Interface mutations in an antibody Fv directed at an AraC-type domain

The starting design was an antibody Fv of 229 residues, modelled against the strands and loops of an AraC-type arabinose-binding/dimerisation domain-containing protein from Bacteroidota. All structures were computed, and each outcome came from comparing predicted interfaces rather than from measurement.

Target sequence: MKLHQKLSYISLGRGGYVIYHDDQGEIKFDYEFGGGDCVAIIFVPEPNHWHKQTGRNESERLQILTFVAQQAIRDKAPGCRYEISDKFIELVNSH

Starting design: VH: EVQLVESGGGLVQPGRSLRLSCAASGFTISSFDMHWVRQVPGKGLEWVSGILHHTNEIGYVKSVKGRFTISRDNAKNSLYLQMNSLRAEDTALYYCVKQGFFYRPSRNSSSWGQGTLVTVSS VL: DIQMTQSPSTLSASVGDRVTITCRASQSYMGYVAWYQQKPGKAPKFLIYKADFKYRGTPSRFSGSGDGTEFSLTISSLQPDDFATYYCLEYFNPPKTFGQGTKVEIK

Predicted structure:
């Protein structure tokens, strides 16, 4: 379990950055607002580029992205579900 | 299915006004960024104005700022462009555009109308 | 405001050729660049978003690349259906800016 995990946000209109923080530093992810039932997309490094782009162990990728998705829902999109893939976190309306 | 139908174009004299309308169906316009884009026949595309759905921020290209006003009527699911003080340089085909940006066409596809022609001439 | 400078303005090529079209943005917005295809009398058609993501249905021969202020669209093996005008667009925030277009013509 990582101590002091949190998110901060920079809004630049249609999108911006979601910044993940923990004891090892920061990872900045681009995001855009979606449309229709897609509330937002967070762009993430693919597994094979994760270490090069973030400096973090590849084994941490899913753990970190799961925190990012869940916390972003709590902060900005309550009631949504999320989907994590090789390139995206999607926040989607449940119904 | 998603449709955008523009209307309100025509021939007008310089200095006059036109109001363009865009009737949207198959999606809720307040859930997407909406834009007007124009094209002089045989020339390139120029973004004119847009409304961002998440903040309701409105933008204009410099050449129309102060003369054109974009608006949206959510009850009628329609987008408008009020064009005042028209100039010859405003002559173009005007497209209504729903902005989409990823792989699920039914949810996030980009859509363009067929356009409405505005001709500003003496 | 961001300006997009697209080159070349016209490109003559044969079926089977590899072609590359470039755009330079006056400022970097983290690769929020899209590519459109337009044929005469038709509305533009979406191909690539966020510099290198293919829109669904975009043929595999199309690819986007770039970061910072320089972006490109590559067609790996030109097909007859690909003779068209191509536009780049910075789409992050208003005001949005199209490149002036690149007409790809048969040699």
């Amino acid at each position: 379990m990582k101590l002091h995990q949190k998110l901060s946000y920079i809004s630049l209109g249609r999108g911006g950055y979601v910044i993940y923080h923990d004891d090892q530093g920061e990872i900045k992810f681009d995001y855009e607002f979606g449309g229709g039932d897609c509330v937002a997309i967070i762009f993430v490094p693919e597994p094979n580029h994760w270490h090069k782009q973030t400096g973090r162990n590849e084994s941490e990728r899913l753990q970190i992205l799961t925190f990012v998705a869940q916390q972003a829902i709590r902060d900005k999109a309550p009631g949504c579900r999320y989907e994590i893939s090789d390139k995206f976190i999607e926040l989607v309306n449940s119904h | 299915e998603v449709q955008l139908v523009e209307s309100g174009g025509g021939l007008v004299q310089p200095g006059r006004s036109l109001r363009l309308s865009c009737a949207a169906s198959g999606f809720t316009i307040s859930s997407f960024d909406m834009h007007w884009v124009r094209q002089v026949p045989g020339k390139g595309l120029e973004w004119v104005s847009g409304i961002l759905h998440h903040t309701n921020e409105i933008g204009y290209v410099k050449s129309v700022k102060g003369r054109f006003t974009i608006s949206r009527d959510n009850a009628k699911n329609s987008l408008y462009l009020q064009m005042n003080s028209l100039r010859a340089e405003d002559t173009a085909l005007y497209y209504c555009v729903k902005q989409g940006f990823f792989y699920r066409p039914s949810r996030n596809s980009s859509s363009w109308g067929q356009g409405t022609l505005v001709t500003v001439s003496s | 405001d961001i300006q997009m400078t697209q080159s070349p303005s016209t490109l003559s090529a044969s079926v089977g050729d590899r072609v590359t079209i470039t755009c330079r943005a006056s400022q970097s917005y983290m690769g929020y660049v899209a590519w459109y295809q337009q044929k005469p009398g038709k509305a533009p058609k979406f191909l690539i978003y966020k510099a290198d993501f293919k829109y669904r249905g975009t043929p595999s021969r199309f690819s986007g690349s770039g970061d910072g202020t320089e972006f490109s669209l590559t067609i790996s093996s030109l097909q007859p259906d690909d003779f068209a005008t191509y536009y780049c667009l910075e789409y992050f925030n208003p005001p949005k800016t199209f490149g002036q277009g690149t007409k790809v013509e048969i040699k």

Binder residues carry the prefix H: or L: for the heavy or light chain, and target residues have none. Numbering is sequential along each chain and follows no antibody scheme.

The heavy chain lay over the target's G34 to C38 loop, with salt bridges from H:D33 to R14 and from H:R107 to D37 and E90. The light chain met the stretch from L12 to Y17, paired L:K50 with D30, and rested L:F53 against F43, K87 and F88.

1. H:F101L and H:R107F were introduced in CDR-H3, where H:F101 touched R14, E32, G34 and I41, and H:R107 paired with D37 and E90. The baseline, meaning the best design so far, was predicted to remain the better binder and was kept. The variant could not be placed reliably, so its contacts offered no explanation.

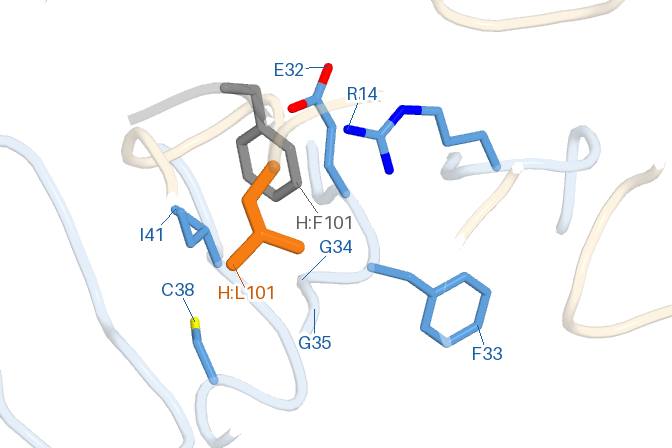
H:F101L is overlaid on the earlier pose near R14, E32, G34 and I41, with the old side chain gray, the new one orange and target residues blue. Dashes in these pictures mark polar contacts in a single prediction; only those that persist from model to model count as bonds in the text.

2. H:R107D reversed the charge facing D37 and E90, while L:Y32N replaced a CDR-L1 tyrosine that lay against E32 and hydrogen-bonded to the Y31 backbone. For this binder, the pair was computed to be about binding-neutral, and it was not retained. H:D107 had no stable partner, whereas L:N32 hydrogen-bonded to E32. Either the arginine's salt bridges contributed little or other changes offset their loss.

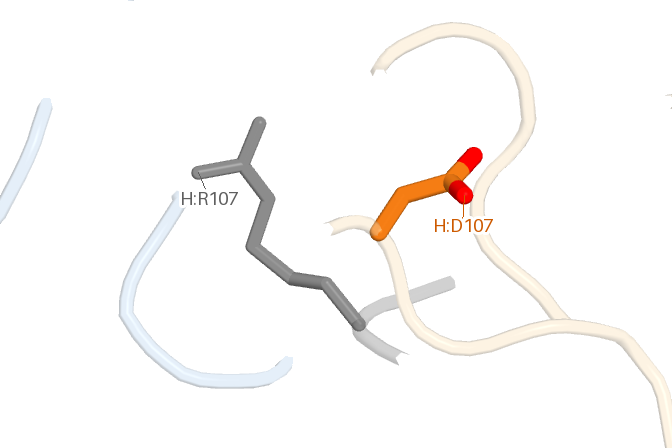
H:R107D is shown with the old binder overlaid on the new pose.

3. L:F53Y added a hydroxyl to the CDR-L2 ring beside F43, K87 and F88, and L:N93I removed a CDR-L3 amide bonded to the backbone of L12 and R14. In this variant, predicted binding was about as strong as in the baseline, which stayed in place. The pose was too uncertain to show how either side chain was accommodated.

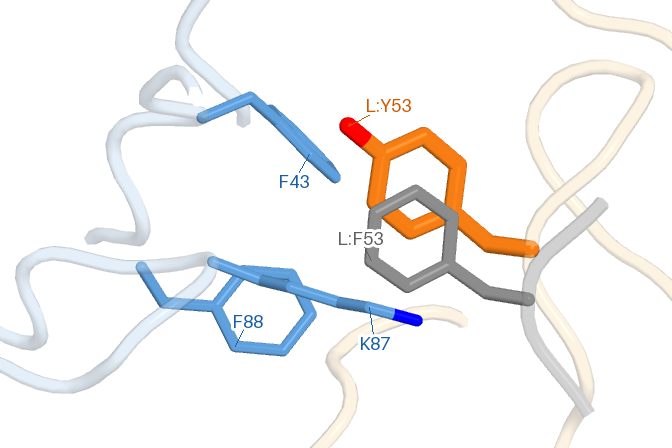
L:F53Y is shown with target residues F43, K87 and F88.

4. H:L52V shortened a CDR-H2 residue with no consistent target contact, and L:F92Y altered the CDR-L3 ring resting on L12 and G15. Introducing both gave looser predicted binding, and neither was kept. No dependable pose emerged. A hydroxyl may have been unwelcome beside the nonpolar L12, but its effect could not be separated from that of the valine.

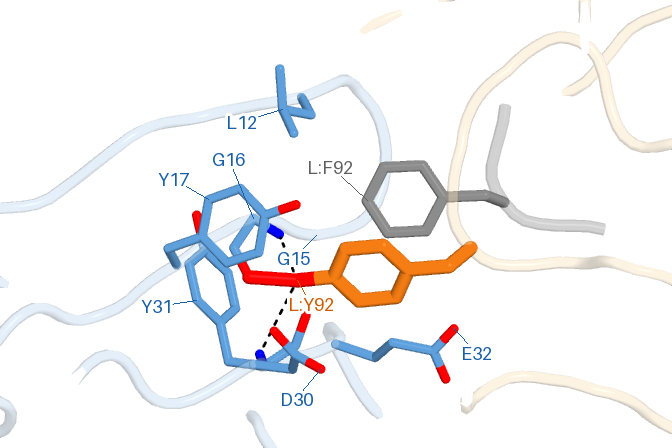
L:F92Y is shown among target residues including L12, G15, Y17 and E32.

5. H:F101N replaced the ring touching R14, E32, G34 and I41, and L:K96Y replaced a CDR-L3 lysine that lacked a regular partner. The mutations boosted predicted affinity and formed the new baseline. H:N101 settled against C38 and L:Y96 hydrogen-bonded to R14, while H:R107 lost its packing against D37. Exchanging a positive charge for a hydrogen-bonding group near R14 plausibly helped, although neither mutation was tested alone.

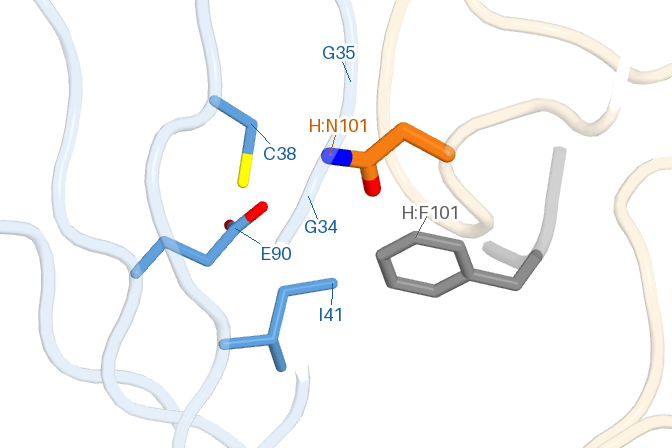
H:F101N is shown near G34, G35, C38 and I41, with the old binder overlaid on the new pose.

6. H:H54Y changed the CDR-H2 residue lying on F33, and L:F53Y changed the ring against F43 and F88. The computed verdict was an improved binder, and both mutations were carried forward. Each tyrosine kept its predecessor's partners, and L:F92 gained contact with R14. The larger side chains may have covered these aromatic patches better, but the contacts did not reveal which mutation mattered, and L:F53Y had brought no gain alongside L:N93I.

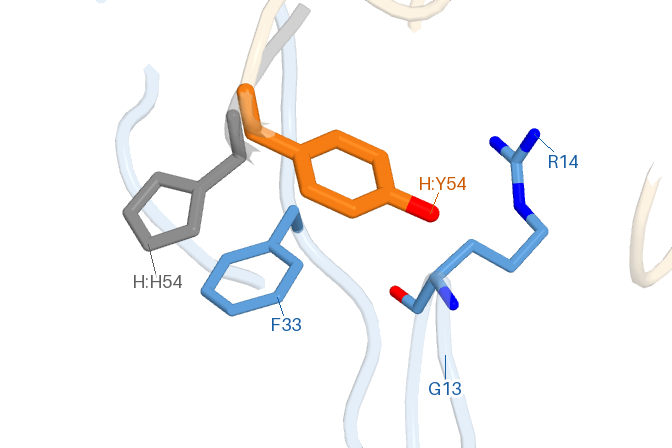
H:H54Y is shown with target residues G13, R14 and F33.

7. H:Y103F and L:Y32F each removed a hydroxyl. H:Y103, in CDR-H3, had touched I41 and F88, while L:Y32 had touched R14 and E32 and hydrogen-bonded to the latter. The variant roughly matched the baseline in predicted binding and was set aside. Both rings kept their packing, and H:F103 also reached E90, but the bond to E32 disappeared. Neither hydroxyl therefore seemed essential in this setting.

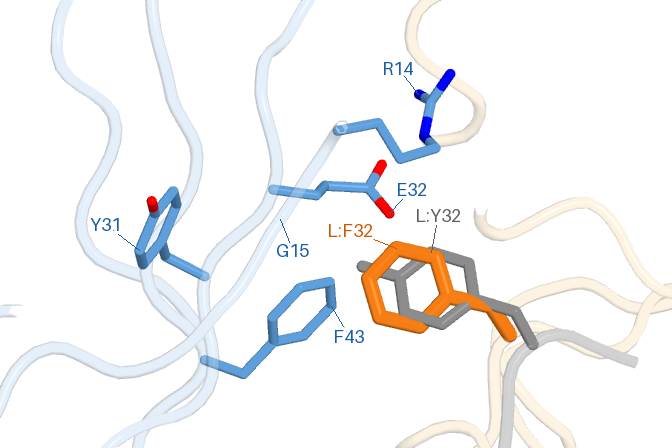
L:Y32F is shown with target residues R14, G15, Y31, E32 and F43.

8. L:M30F, L:Y32W and L:F92Y enlarged a cluster of light-chain residues. L:M30 had contacted L12, G16, Y17 and D30; L:Y32, R14 and E32; and L:F92, L12, R14 and G15. Together the mutations hindered modelled binding and were discarded. L:F30 retained only L12 and Y17, and L:Y92 only L12. L:W32 touched G15 and still bonded to E32, but L:Y96 lost its bond to R14. The added bulk probably fitted poorly against this glycine-rich stretch, where close approach to the backbone leaves little room.

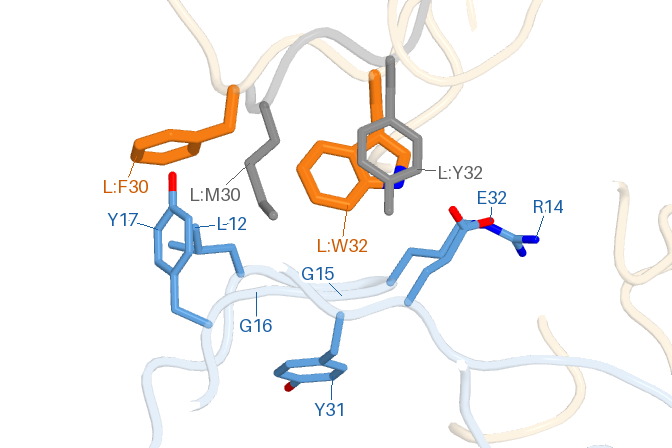
L:Y32W and L:M30F are shown with target residues including L12, G15, Y17 and E32.

9. H:S31A and H:F32Y, in CDR-H1, were combined with H:Y103M. H:S31 had shared a backbone hydrogen bond with G36, H:F32 had covered G35 and G36, and H:Y103 had met I41 and F88. In this variant, predicted binding was weaker than in the baseline, which was retained. The CDR-H1 contacts survived, but H:M103 no longer reached F88, and the hydrogen bonds from H:N108 to D37 and from L:Y32 to E32 were lost. Losing F88 was one possible cause among these changes.

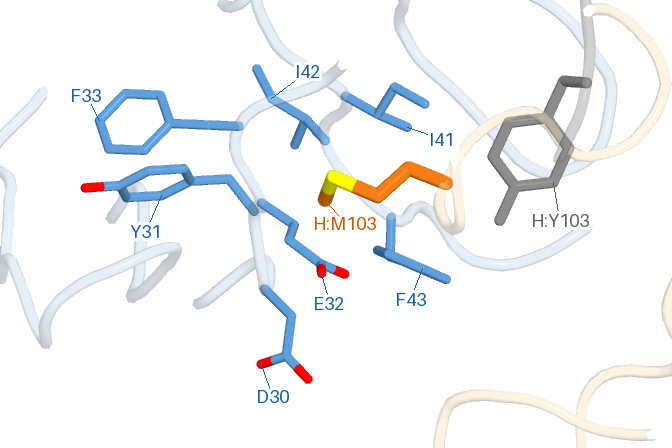
H:Y103M is shown near E32, I41 and F43, with the old binder overlaid on the new pose.

10. L:N93K was made alone, at a residue that only grazed L12, G13 and R14. Introducing it left predicted binding about steady, and the asparagine was kept. The lysine found no lasting partner, suggesting that this position lay at the rim of the interface, where a charge could remain solvated.

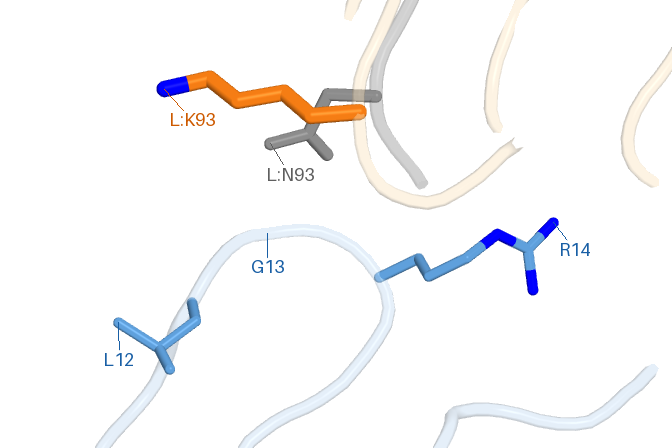
L:N93K is shown with target residues L12, G13 and R14.

11. L:F92L put a smaller, branched side chain in place of the ring contacting L12, R14 and G15. The mutation raised predicted affinity and entered the baseline. L:L92 still packed against L12 and G15, and its backbone now hydrogen-bonded to that of R14. Nearby, L:Y32 exchanged its bond to E32 for one to the G16 backbone, L:Y91 took up E32, and L:Y96 released R14. The gain belonged to this single mutation, most likely because leucine preserved nonpolar contact while letting the backbones meet.

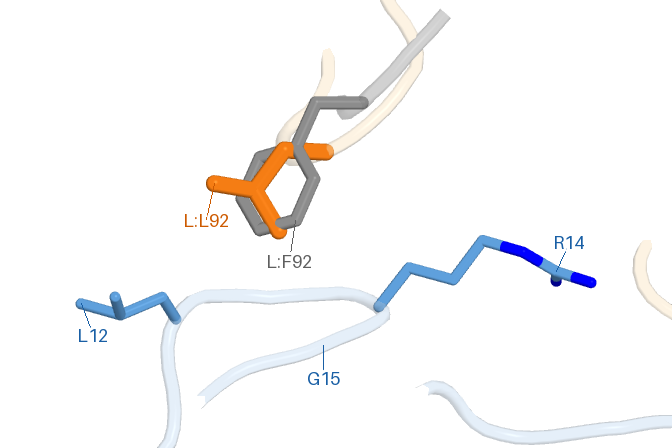
L:F92L is shown with target residues L12, R14 and G15.

12. H:S31V, H:Y54L and L:N93D altered residues that hydrogen-bonded to the target backbone: H:S31 at G36, H:Y54 at G13 and R14, and L:N93 at G13. H:Y54 also leaned on R14 and F33. The prediction was of a roughly equivalent binder, so the baseline stood. H:V31 kept the backbone bond and packed against G36, H:L54 held only F33, and L:D93 touched L12 and G13. The lost hydrogen bonds were apparently either minor or balanced by new packing.

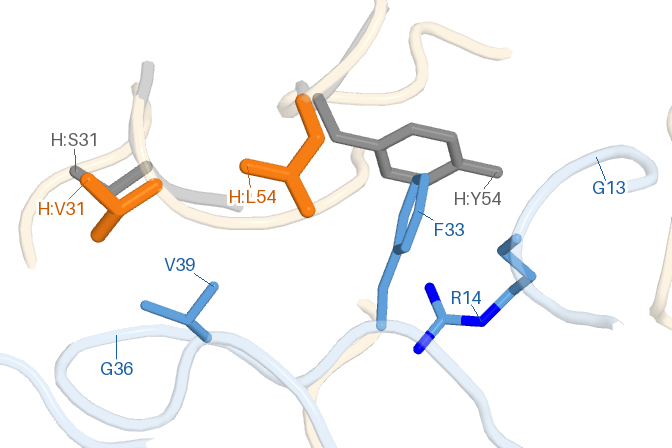
H:Y54L and H:S31V are shown with target residues G13, R14, F33, G36 and V39.

13. H:D33A and H:R107G removed the side chains paired with R14 and D37, respectively, while H:Y54P replaced the tyrosine engaging G13, R14 and F33. The variant was predicted to bind about as well as the baseline and was not adopted. H:A33 merely brushed R14, H:G107 had no persistent contact, and H:P54 remained on F33. The salt bridges appeared to add little net benefit, perhaps because pairing charges also costs them their hydration.

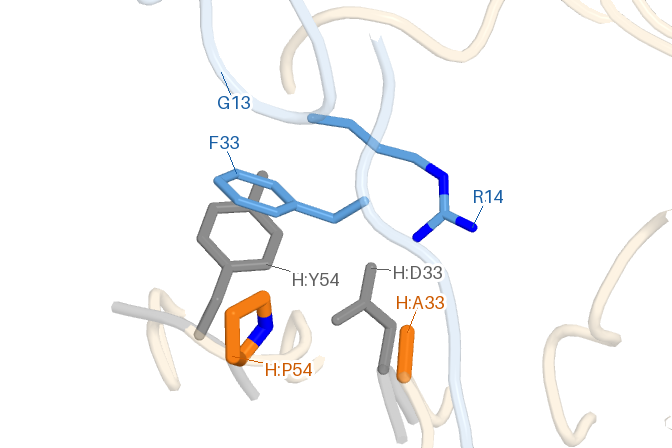
H:Y54P and H:D33A are shown with target residues G13, R14 and F33.

14. L:Y32D was paired with L:L92Y. L:Y32 had rested on G15 and E32 and bonded to the backbone of G16 and Y31, while L:L92 had held L12, G15 and the R14 backbone. For this binder, the pair severely hindered predicted binding and was rejected. L:D32 made no stable contact, and L:Y92 lay against G15 and E32, without L12 or the backbone bond. CDR-H3 contacts also rearranged. Placing an acid near E32 and restoring bulk at L:92 could both have contributed.

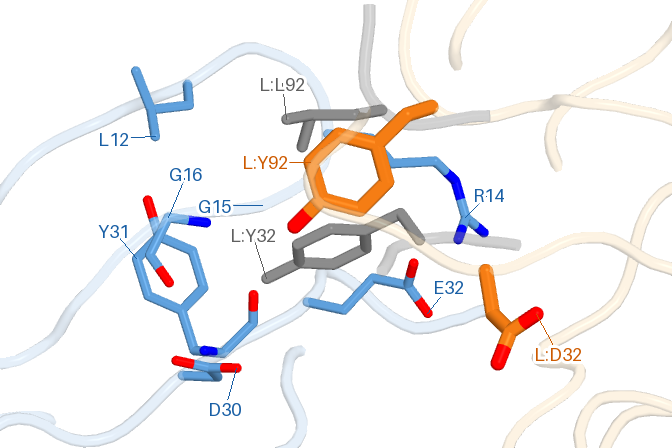
L:L92Y and L:Y32D are shown with target residues including L12, R14, G15 and E32.

15. H:N101F, H:F102G and H:Y103S rewrote consecutive CDR-H3 residues. H:N101 had touched C38, H:F102 had touched E32, and H:Y103 had lain against I41, F88 and E90. In this variant, predicted binding was far stronger than in the baseline, and all three mutations were kept. H:F101 packed against R14 and E32 and formed a backbone hydrogen bond with G35. H:G102 only skimmed I41 and E90, while H:S103 retained F88 and bonded to E90 through both backbone and side chain. Glycine may have given the loop the room and flexibility to seat its neighbours, although no mutation was isolated.

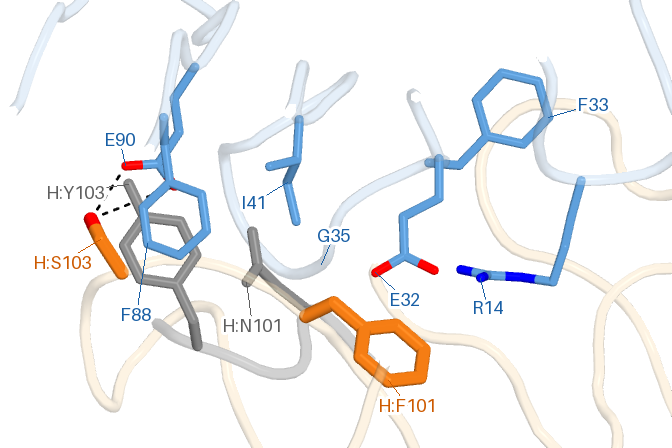
H:N101F and H:Y103S are shown with target residues including R14, E32, G35, F88 and E90.

Variant 15 was the best design overall and was predicted to bind far better than the start. It carried H:H54Y, H:F102G, H:Y103S, L:F53Y, L:F92L and L:K96Y, with H:101 returned to phenylalanine, and its interface was modelled with confidence.

Final design: VH: EVQLVESGGGLVQPGRSLRLSCAASGFTISSFDMHWVRQVPGKGLEWVSGILHYTNEIGYVKSVKGRFTISRDNAKNSLYLQMNSLRAEDTALYYCVKQGFGSRPSRNSSSWGQGTLVTVSS VL: DIQMTQSPSTLSASVGDRVTITCRASQSYMGYVAWYQQKPGKAPKFLIYKADYKYRGTPSRFSGSGDGTEFSLTISSLQPDDFATYYCLEYLNPPYTFGQGTKVEIK

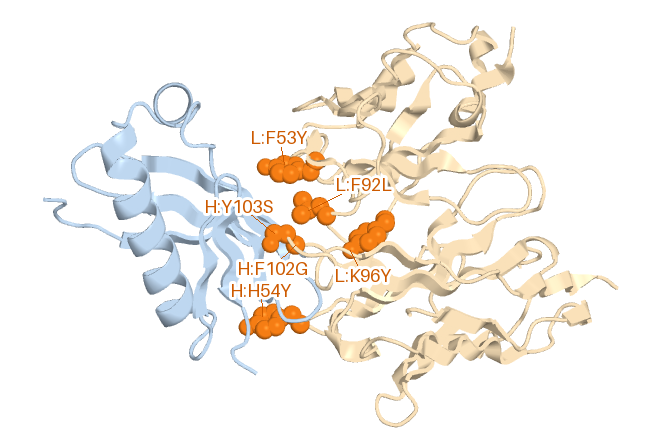
The final complex is shown with the target pale blue, the binder pale orange and the side chains that differ from the start as orange spheres.

Overall, the predictions favored a binder that closely approached the target's glycine-rich stretches around R14 and G35. The clearest preference was for a medium-sized aliphatic residue, leucine, at L:92. In CDR-H3, they favored the combination of an aromatic H:101 against R14 and E32, glycine at H:102, and a small hydrogen-bonding H:103 that reached E90 while keeping F88. Tyrosines at H:54 and L:53, facing F33 and the F43 and F88 patch, were favored as a pair, although leucine and proline at H:54 also held F33 in variants with little predicted change. Tyrosine at L:96 entered with a gain, but its bond to R14 did not persist.

The predictions were tolerant at L:93, and the salt bridges of H:D33 and H:R107 appeared dispensable in the backgrounds tested. L:32 accepted tyrosine, phenylalanine or asparagine. The choices to avoid were tyrosine at L:92, which appeared only in variants with weaker predicted binding, and, less certainly, an acid at L:32, larger rings at L:30 and L:32, and methionine at H:103. Each of these was tested only alongside other mutations.